Designing an antibody Fv against thymidylate kinase

The binder covers a mostly helical surface of thymidylate kinase from the Patescibacteria group, where nonpolar side chains and a short loop lie among charged residues. Nothing here has been assayed: structures and effects on binding are all predicted by a model.

Target: MKKGVLISFEGGEGSGKTVQIKRLRDRLTKAGKDVVVVREPGGTVISEQIREVLLSPKNIGMAYTTEVLLFQAARAQIFREIVLPSLAAGKVVLMDRSRDSSTVYQGMVRGFGVDLIEGLNELSTKKTYPDLTFLLDVPVETGLERRNHTSKMDRLDMEAREFHEQVRRGYLTLARKNDHHRWVIINSQQSIDAISERIRDEVRARKIV

Starting Fv: VH: EVQLVESGGGLIQPGGSLRLSCAASGFTINRNVMSWVRQAPGKGLEWVSVIIVDELTFYADSVKGRFTISRDNSKNTLYLQMSSLRAEDTAVYYCARIVSLAELYWGQGTMVTVSS VL: DIQMTQSPFTLSASVGDRVTITCRASQSISYALNWYQQKPGKAPKLLIYAADSLQSGVPSRFSGSESGTDFTLTISSLQPEDFATYYCQQGFSSPLTFGQGTKVEIK

Structure prediction before any mutation:
């Protein structure tokens, strides 16, 4: 039924997703593939308006529950307007974060529960899963230690580290479960070129090109 | 340096009320998933209640309607308000921080005895 | 509710023995299974999270594995400090539930 390929990129802050998405897009385009790059939230007129609500400093009092539902609303729109039609047209769709970010950040870290968030993801994506998900993984502790050699860590520094550790732990758990055999863990402590080559090799092994 | 210290346990008669406190240090309680778990003497562990973001709360059926979980973010303290206490509520009550896949990091516990 | 059936309830063993404790979930819980050690009069202590991930500071003689809805905690060579009660716990859905415990005793 689906003719196209959906590839998503996941990982914590500073993991290098944007660079790798650009490199993969350029490589696939040179190979003659029709490639669509999508960001969440956003990517449609309606989803960009939802993004403005989510990101506006005027809305700093937004409840976490509201945030969950707005991310899902933006996802529902972009899947029906862009992602699903692109897949039906045989295109390669590259997503910078999608369903798994909601599972990790909100289901696991904020405590809404994996069952609830995956149920919302089923609805918003019309039960559509990435064919391939790259987890760009980098250790949190090493970066924090290097930056803080000259200053004392306070309670806020420790909380930021713990949040990122929870996010990383959540992603690794999903990738180890490897539902639908779609997950590939990439060590992001390597060079940009080494990571790009690993991504290319995996895409080729899955017969996407 | 993450610590959870429970207090407020003691002896109470059936039908009575008691409030447990859990002082947290080393992290900010309002951005974390917090829970109470109890253990009757010589028995296993039983989840009691959880509070997540937006002050959403959930309870075990055995305590629903009688117990209320809450927190005071300015004091970095978790509470369990217990009412209509029964003999079967006798247990050590643990405060816990819940992370990721609901793994628990436990406090020391405080004993609640419900007896005539 | 997801029921966690733990076995055995009691296990007698000698120092140096390989000890295996099993836990079965009543439905799929993915990899959301945690193991705790509890010594008398003490709070439980996390040993294994996500079925097979060793918590920091836990000796490497502890390991976890899974097959479907069956989960296993293994102590490769039992030490005197390992005599304790062990609990499994699912973290997949509310309410969080525990196995009934396995007491590991000196033979």
């Amino acid at each position: 039924m689906k003719k196209g390929v959906l590839i998503s990129f996941e990982g914590g802050e500073g993991s290098g997703k944007t660079v790798q998405i650009k490199r993969l897009r350029d490589r696939l385009t040179k190979a003659g593939k029709d490639v669509v790059v999508v960001r969440e939230p956003g990517g449609t007129v309606i989803s960009e308006q939802i993004r403005e609500v989510l990101l506006s400093p005027k809305n700093i009092g937004m409840a976490y529950t509201t945030e969950v539902l707005l991310f899902q609303a933006a996802r529902a729109q972009i899947f029906r307007e862009i992602v699903l039609p692109s897949l039906a047209a045989g295109k390669v769709v590259l997503m910078d974060r999608s369903r798994d970010s909601s599972t990790v950040y909100q289901g696991m870290v904020r405590g809404f529960g994996v069952d609830l968030i995956e149920g919302l993801n089923e609805l918003s994506t019309k039960k559509t899963y990435p064919d391939l998900t790259f987890l760009l993984d980098v250790p949190v502790e090493t970066g924090l230690e290097r930056r803080n050699h000259t200053s004392k860590m306070d309670r806020l520094d420790m909380e930021a580290r713990e949040f990122h550790e929870q996010v990383r732990r959540g992603y690794l758990t999903l990738a180890r479960k490897n539902d639908h055999h779609r997950w590939v863990i990439i060590n992001s402590q390597q060079s940009i070129d080494a990571i790009s080559e690993r991504i290319r090799d995996e895409v080729r092994a899955r017969k996407i090109v | 340096e993450v610590q959870l210290v429970e207090s407020g346990g003691g002896l109470i008669q059936p039908g009575g009320s008691l409030r447990l406190s859990c002082a947290a240090s080393g992290f900010t309680i309002n951005r974390n998933v917090m829970s109470w778990v109890r253990q009757a003497p010589g028995k296993g562990l039983e989840w009691v209640s959880v509070i997540i973001v937006d002050e959403l709360t959930f309870y075990a059926d055995s305590v629903k309607g009688r117990f209320t979980i809450s927190r005071d973010n300015s004091k970095n303290t978790l509470y369990l308000q217990m009412s209509s206490l029964r003999a079967e509520d006798t247990a050590v009550y643990y405060c816990a921080r819940i992370v990721s896949l609901a793994e628990l990091y436990w406090g020391q516990g405080t004993m609640v005895t419900v007896s005539s | 509710d997801i029921q966690m059936t733990q076995s055995p309830f009691t296990l007698s063993a000698s120092v140096g023995d390989r000890v295996t404790i099993t836990c079965r979930a009543s439905q799929s819980i993915s990899y959301a299974l945690n193991w705790y050690q509890q010594k008398p009069g003490k709070a439980p202590k996390l040993l294994i999270y996500a079925a097979d991930s060793l918590q920091s500071g836990v000796p490497s003689r502890f390991s976890g594995s899974e097959s479907g809805t069956d989960f296993t905690l293994t102590i490769s060579s039992l030490q005197p400090e390992d005599f304790a009660t062990y609990y499994c716990q699912q973290g997949f859905s509310s309410p969080l539930t525990f196995g009934q415990g396995t007491k590991v005793e000196i033979k």

Numbering is sequential along each chain. Binder positions are labelled heavy-chain or light-chain, and the residues they contact belong to the target. Each step edits the parent, the best design so far, and is compared with it.

1. Heavy-chain V53P replaces a CDR-H2 valine that rests against Y64, R110 and F112. Predicted affinity after this edit is sharply reduced. The complex has no reliable modelled arrangement, so new contacts cannot be described. Proline may distort the loop, or simply fit this spot poorly.

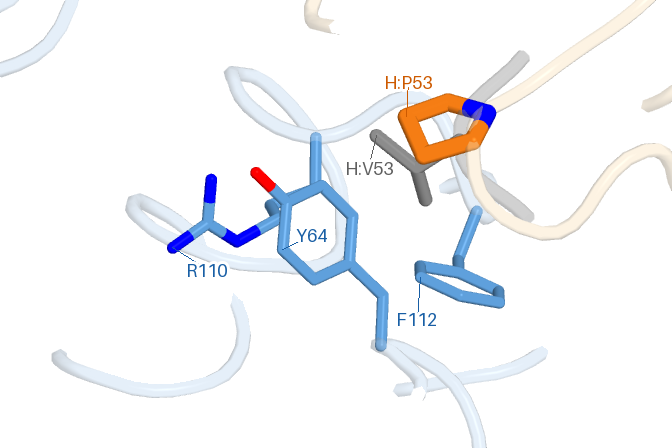
Heavy-chain V53P beside Y64, R110 and F112, with the old side chain gray, the new one orange and target residues blue. Only one of the repeated predictions is pictured each time, with dashes for its possible hydrogen bonds; the discussion ignores those that don't recur across predictions.

2. Heavy-chain V53L lengthens the same valine, next to Y64, R110 and F112. This variant's computed binding is far weaker than the parent's. Again the binder finds no convincing placement. Since leucine is also hydrophobic, the site probably depends on valine's compact, branched shape.

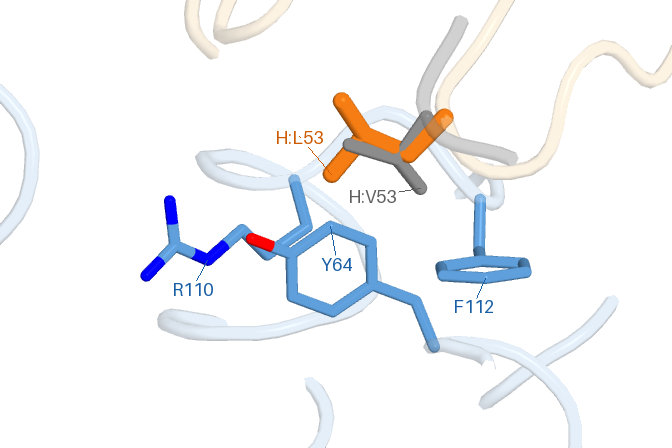
Heavy-chain V53L with target Y64, R110 and F112.

3. Heavy-chain I52L/V53P pairs the proline with a change to the isoleucine touching G111 and F112. With both installed, the Fv is predicted to be a much inferior binder. Its placement remains uncertain. V53P was already damaging alone, so we learn little about I52L, and the starting design stays the parent.

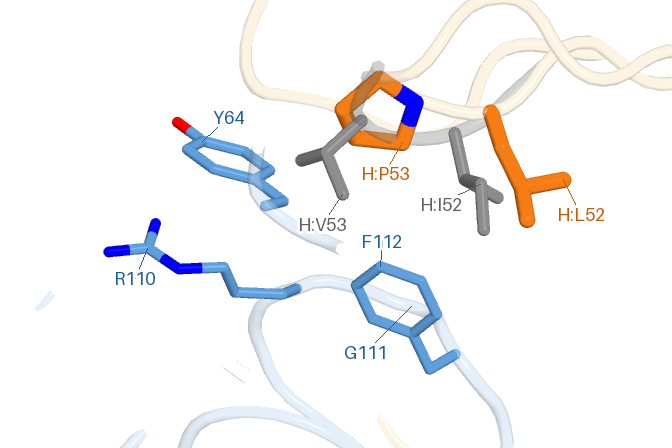
Heavy-chain I52L/V53P near target Y64, R110, G111 and F112.

4. Light-chain A32F enlarges a CDR-L1 alanine that has no steady target contact. After this edit, the model expects tighter binding. The ring reaches M108 and V114, while heavy-chain S100 gains contacts with M108 and Q166. Burying a nonpolar patch that alanine could not reach is the likely benefit. This design becomes the parent.

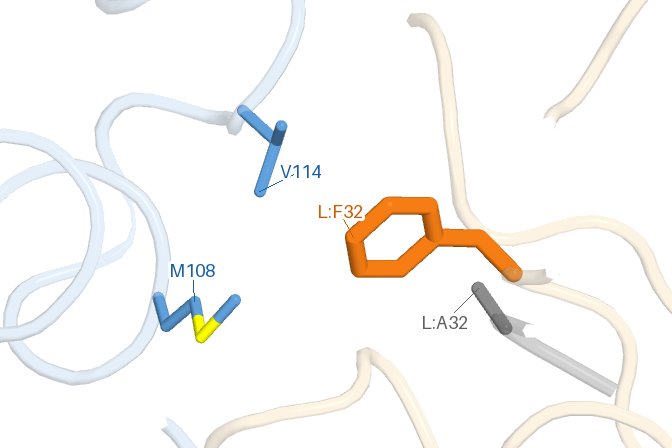
Light-chain A32F with target M108 and V114.

5. Light-chain S53D puts an acid in place of a CDR-L2 serine that hydrogen-bonds to R176. Predicted affinity improves. The aspartate forms a salt bridge with K177, although light-chain D52 loses its bridge to R176. Added negative charge plausibly suits this basic stretch of helix, and the edit is carried forward.

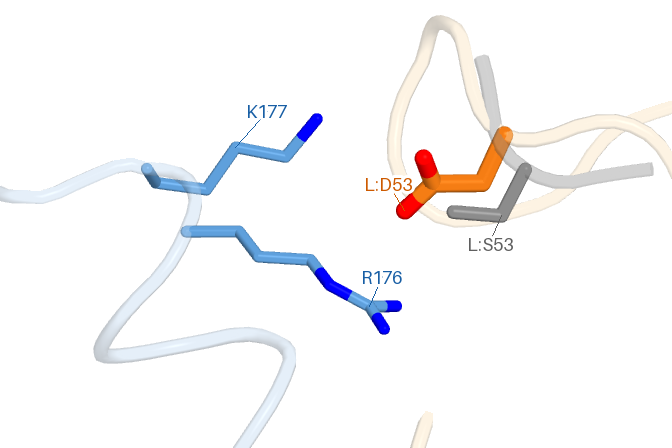
Light-chain S53D with target R176 and K177.

6. Heavy-chain S100L replaces a CDR-H3 serine that touches M108 and Q166 and hydrogen-bonds to Q166 through its backbone. Modelled binding is weaker than the parent's. Leucine adds V109 and R169, but the hydrogen bond goes, as do contacts from heavy-chain I52 to G111, light-chain Y31 to T173 and light-chain F32 to M108. Its bulk may unsettle the surrounding fit.

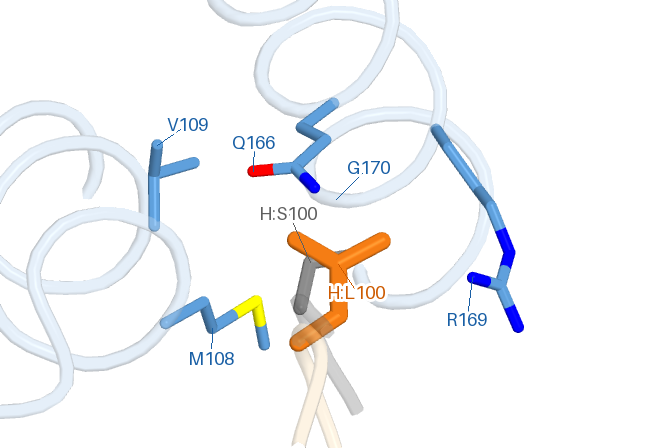
Heavy-chain S100L among target M108, V109, Q166, R169 and G170.

7. Heavy-chain S100V puts a smaller hydrophobic residue at that serine, beside M108 and Q166. With valine installed, the Fv is predicted to be an equivalent binder. Valine reaches the same residues as leucine and keeps the backbone hydrogen bond, but light-chain D53 loses its bridge to K177. Gain and loss may cancel, and the serine stays.

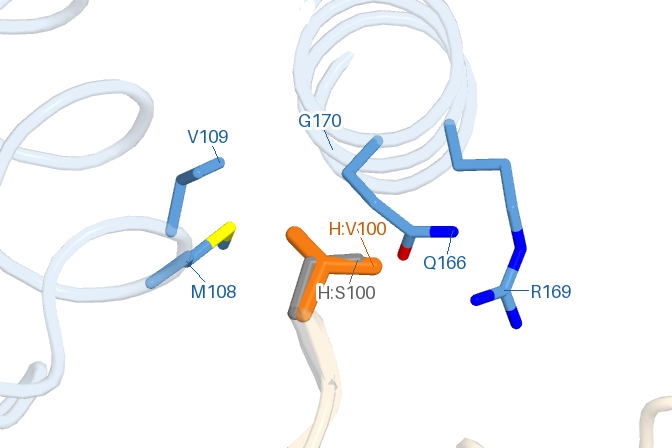
Heavy-chain S100V among target M108, V109, Q166, R169 and G170.

8. Heavy-chain R97F removes a CDR-H3 arginine that forms a salt bridge with E162. The Fv is expected to bind about as before. Phenylalanine only grazes E162 and Q166, and light-chain Q55 gains a hydrogen bond to R169. The bridge may be worth little, or its loss may be offset. The parent is retained.

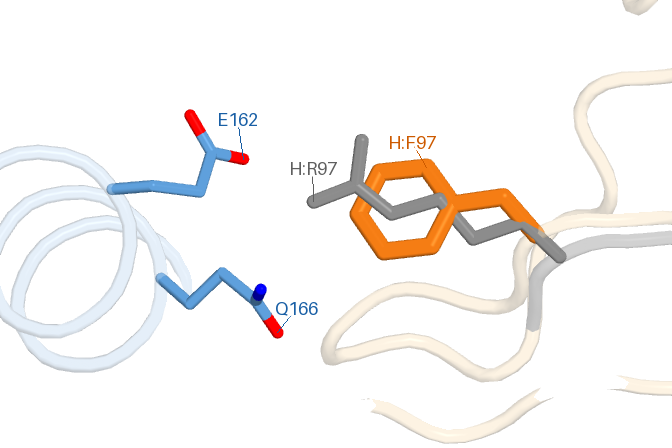
Heavy-chain R97F with target E162 and Q166.

9. Heavy-chain S100L and light-chain S94Y come together, changing the serine at M108 and Q166 and a CDR-L3 serine with no lasting contact. Computed affinity improves. Leucine meets M108, V109 and R169, tyrosine hydrogen-bonds to the G111 backbone, and light-chain F92 gains a backbone hydrogen bond with V114. Heavy-chain L101 and E103 lose T173 and R169, respectively. Because S100L alone ranked below this same parent, the tyrosine probably supplies the gain by securing the target loop. Both edits enter the new parent.

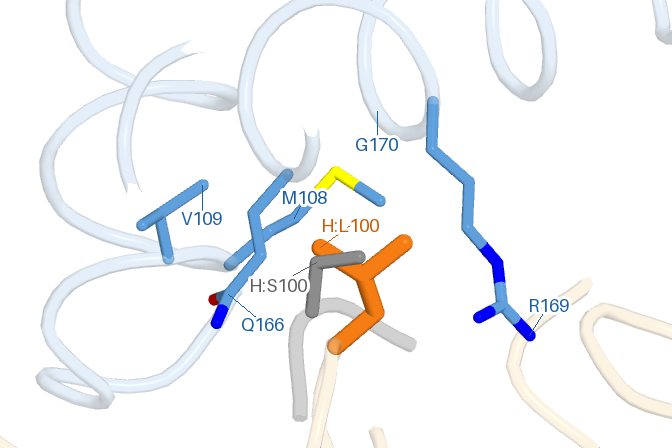
Heavy-chain S100L, part of the paired edit, with target M108, V109, Q166, R169 and G170.

10. Light-chain A50E changes a CDR-L2 alanine whose backbone hydrogen-bonds to K177. Predicted binding is on par with the parent's. Glutamate lies against T173, loses that hydrogen bond and forms no salt bridge, suggesting that an acid here needs a well-placed partner to help. Alanine stays.

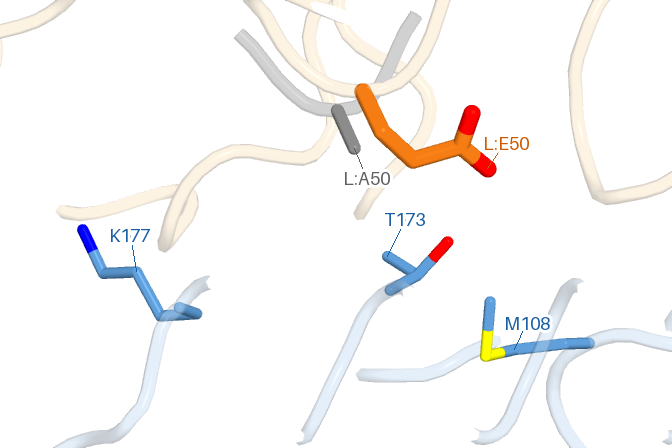
Light-chain A50E near target M108, T173 and K177.

11. Heavy-chain L100P replaces the leucine contacting M108, V109 and R169. With proline installed, the model gives an equivalent binder. Proline touches M108 and Q166, and heavy-chain L101 and E103 regain their partners. However, heavy-chain R31 loses its E159 bridge, heavy-chain V99 leaves Q166, and light-chain F92 loses its V114 hydrogen bond. The exchange appears even, and leucine is kept.

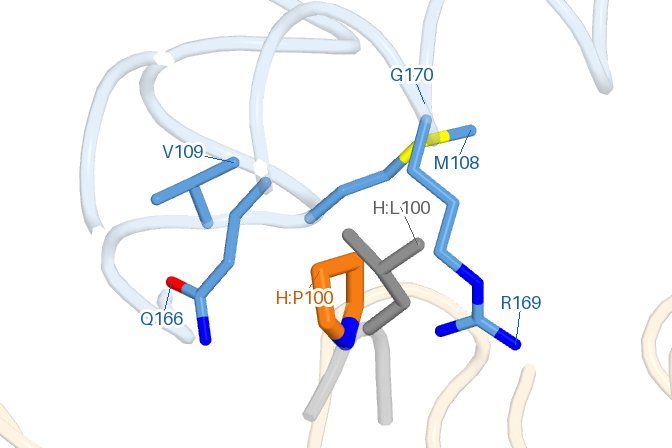
Heavy-chain L100P among target M108, V109, Q166, R169 and G170.

12. Light-chain Y94R replaces the tyrosine that hydrogen-bonds to the G111 backbone. The Fv is now expected to bind more loosely. Arginine bonds to the backbones of G111 and F112, and heavy-chain L101 and E103 recover their contacts. Yet heavy-chain R31 leaves E159 and approaches the like-charged R110, heavy-chain L56 leaves F112, and light-chain F92 loses its V114 bond. These disturbances seem to outweigh the gains, so tyrosine stays.

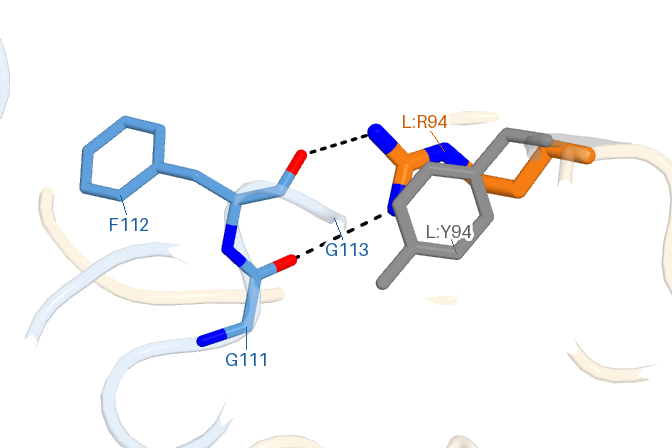
Light-chain Y94R beside target G111, F112 and G113.

13. Heavy-chain L100R and light-chain Y94S change the leucine at M108, V109 and R169 and the tyrosine at G111. Predicted affinity is greatly reduced. Arginine touches M108 but brings positive charge close to R169, while serine makes no steady contact, and the light-chain F92 bond to V114 disappears. Repulsion and the lost loop contact may both contribute, in unknown shares. Neither edit is kept.

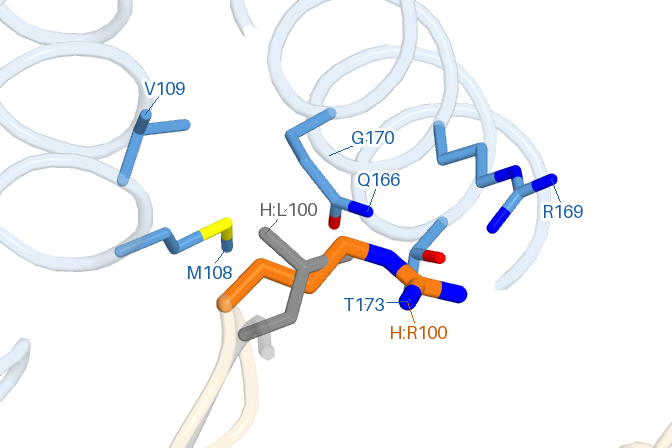
Heavy-chain L100R, part of the paired edit, near target M108, V109, Q166, R169 and T173.

14. Light-chain Y49E replaces a framework tyrosine lying against R169. Computed binding is level with the parent's. Glutamate forms a salt bridge with that arginine, apparently worth about as much as the aromatic contact it displaces. The parent stands.

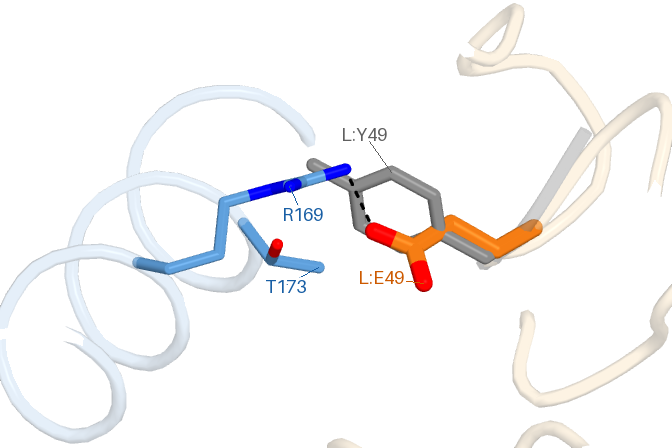
Light-chain Y49E with target R169 and T173.

15. Light-chain Q55F replaces the CDR-L2 glutamine that hydrogen-bonds to R169. With phenylalanine installed, the Fv is predicted to be an equally good binder. The ring finds no stable contact, which suggests that the hydrogen bond contributes little. The edit is not adopted.

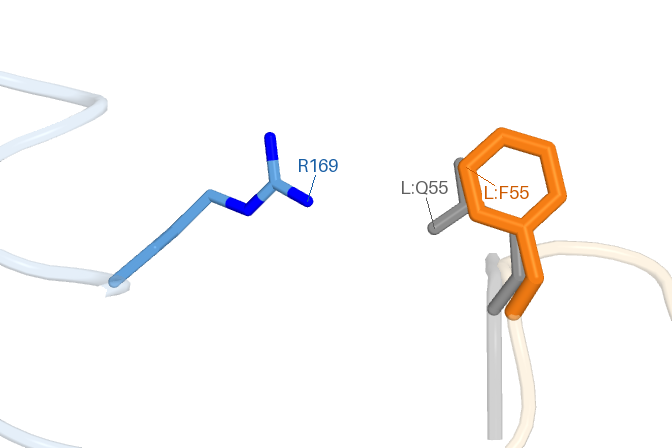
Light-chain Q55F with target R169.

16. Light-chain Y31F/Q55I changes a CDR-L1 tyrosine touching K177 and D179, together with the glutamine bonded to R169. The model expects binding much as before. Phenylalanine settles against T173, L174 and K177, while isoleucine has no steady partner. Neither the hydroxyl nor the amide seems essential, although the edits could mask each other. The parent remains.

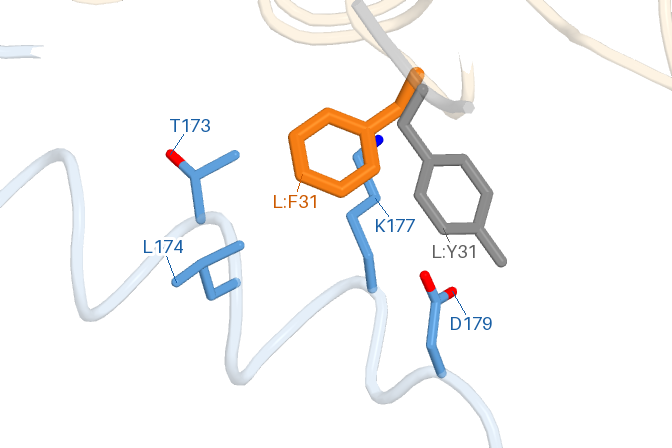
Light-chain Y31F, part of the paired edit, with target T173, L174, K177 and D179.

17. Light-chain A50I enlarges the alanine whose backbone bonds to K177. Predicted affinity is essentially unchanged. Like glutamate earlier, isoleucine trades that bond for contact with T173. Light-chain D53 gains a bridge to R169, and hydrogen bonds from heavy-chain T28 replace the heavy-chain R31 bridge at E159. The position seems tolerant, and alanine is kept.

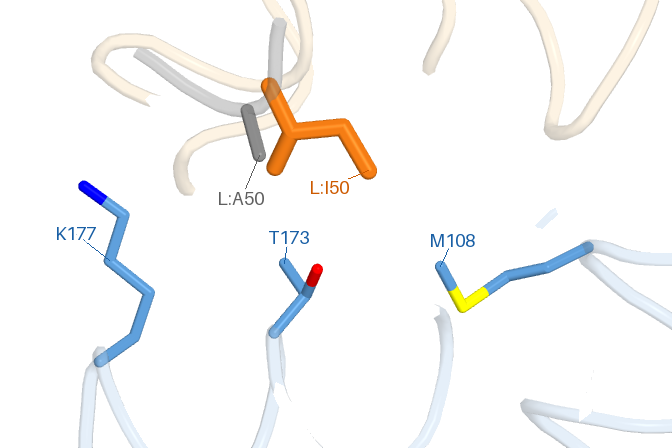
Light-chain A50I near target M108, T173 and K177.

The best design is that of step 9, carrying heavy-chain S100L and light-chain A32F/S53D/S94Y. It is predicted to bind far better than the start, with a confidently modelled interface.

Final Fv: VH: EVQLVESGGGLIQPGGSLRLSCAASGFTINRNVMSWVRQAPGKGLEWVSVIIVDELTFYADSVKGRFTISRDNSKNTLYLQMSSLRAEDTAVYYCARIVLLAELYWGQGTMVTVSS VL: DIQMTQSPFTLSASVGDRVTITCRASQSISYFLNWYQQKPGKAPKLLIYAADDLQSGVPSRFSGSESGTDFTLTISSLQPEDFATYYCQQGFSYPLTFGQGTKVEIK

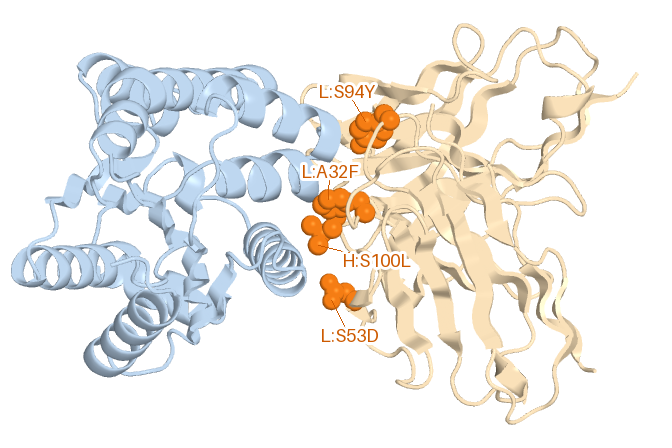
The final complex, with the target pale blue, the binder pale orange and side chains that differ from the start as orange spheres.

What does this target want? The predictions favor compact valine at heavy-chain 53, against Y64, R110 and F112, with heavy-chain I52, D54 and L56 completing the contacts around it. They favor an aromatic ring at light-chain 32 over M108 and V114, and tyrosine at light-chain 94 reaching the G111 backbone. They also favor aspartate at light-chain 53, which joins light-chain D52 in pairing with K177.

Heavy-chain 100 accepts several uncharged residues against M108, though leucine is carried forward only alongside light-chain Y94. Heavy-chain 97 and light-chain 49, 50 and 55 tolerate the changes tried without predicted gain. The predictions argue against proline or leucine at heavy-chain 53, arginine at light-chain 94 and, less certainly, positive charge at heavy-chain 100 beside R169.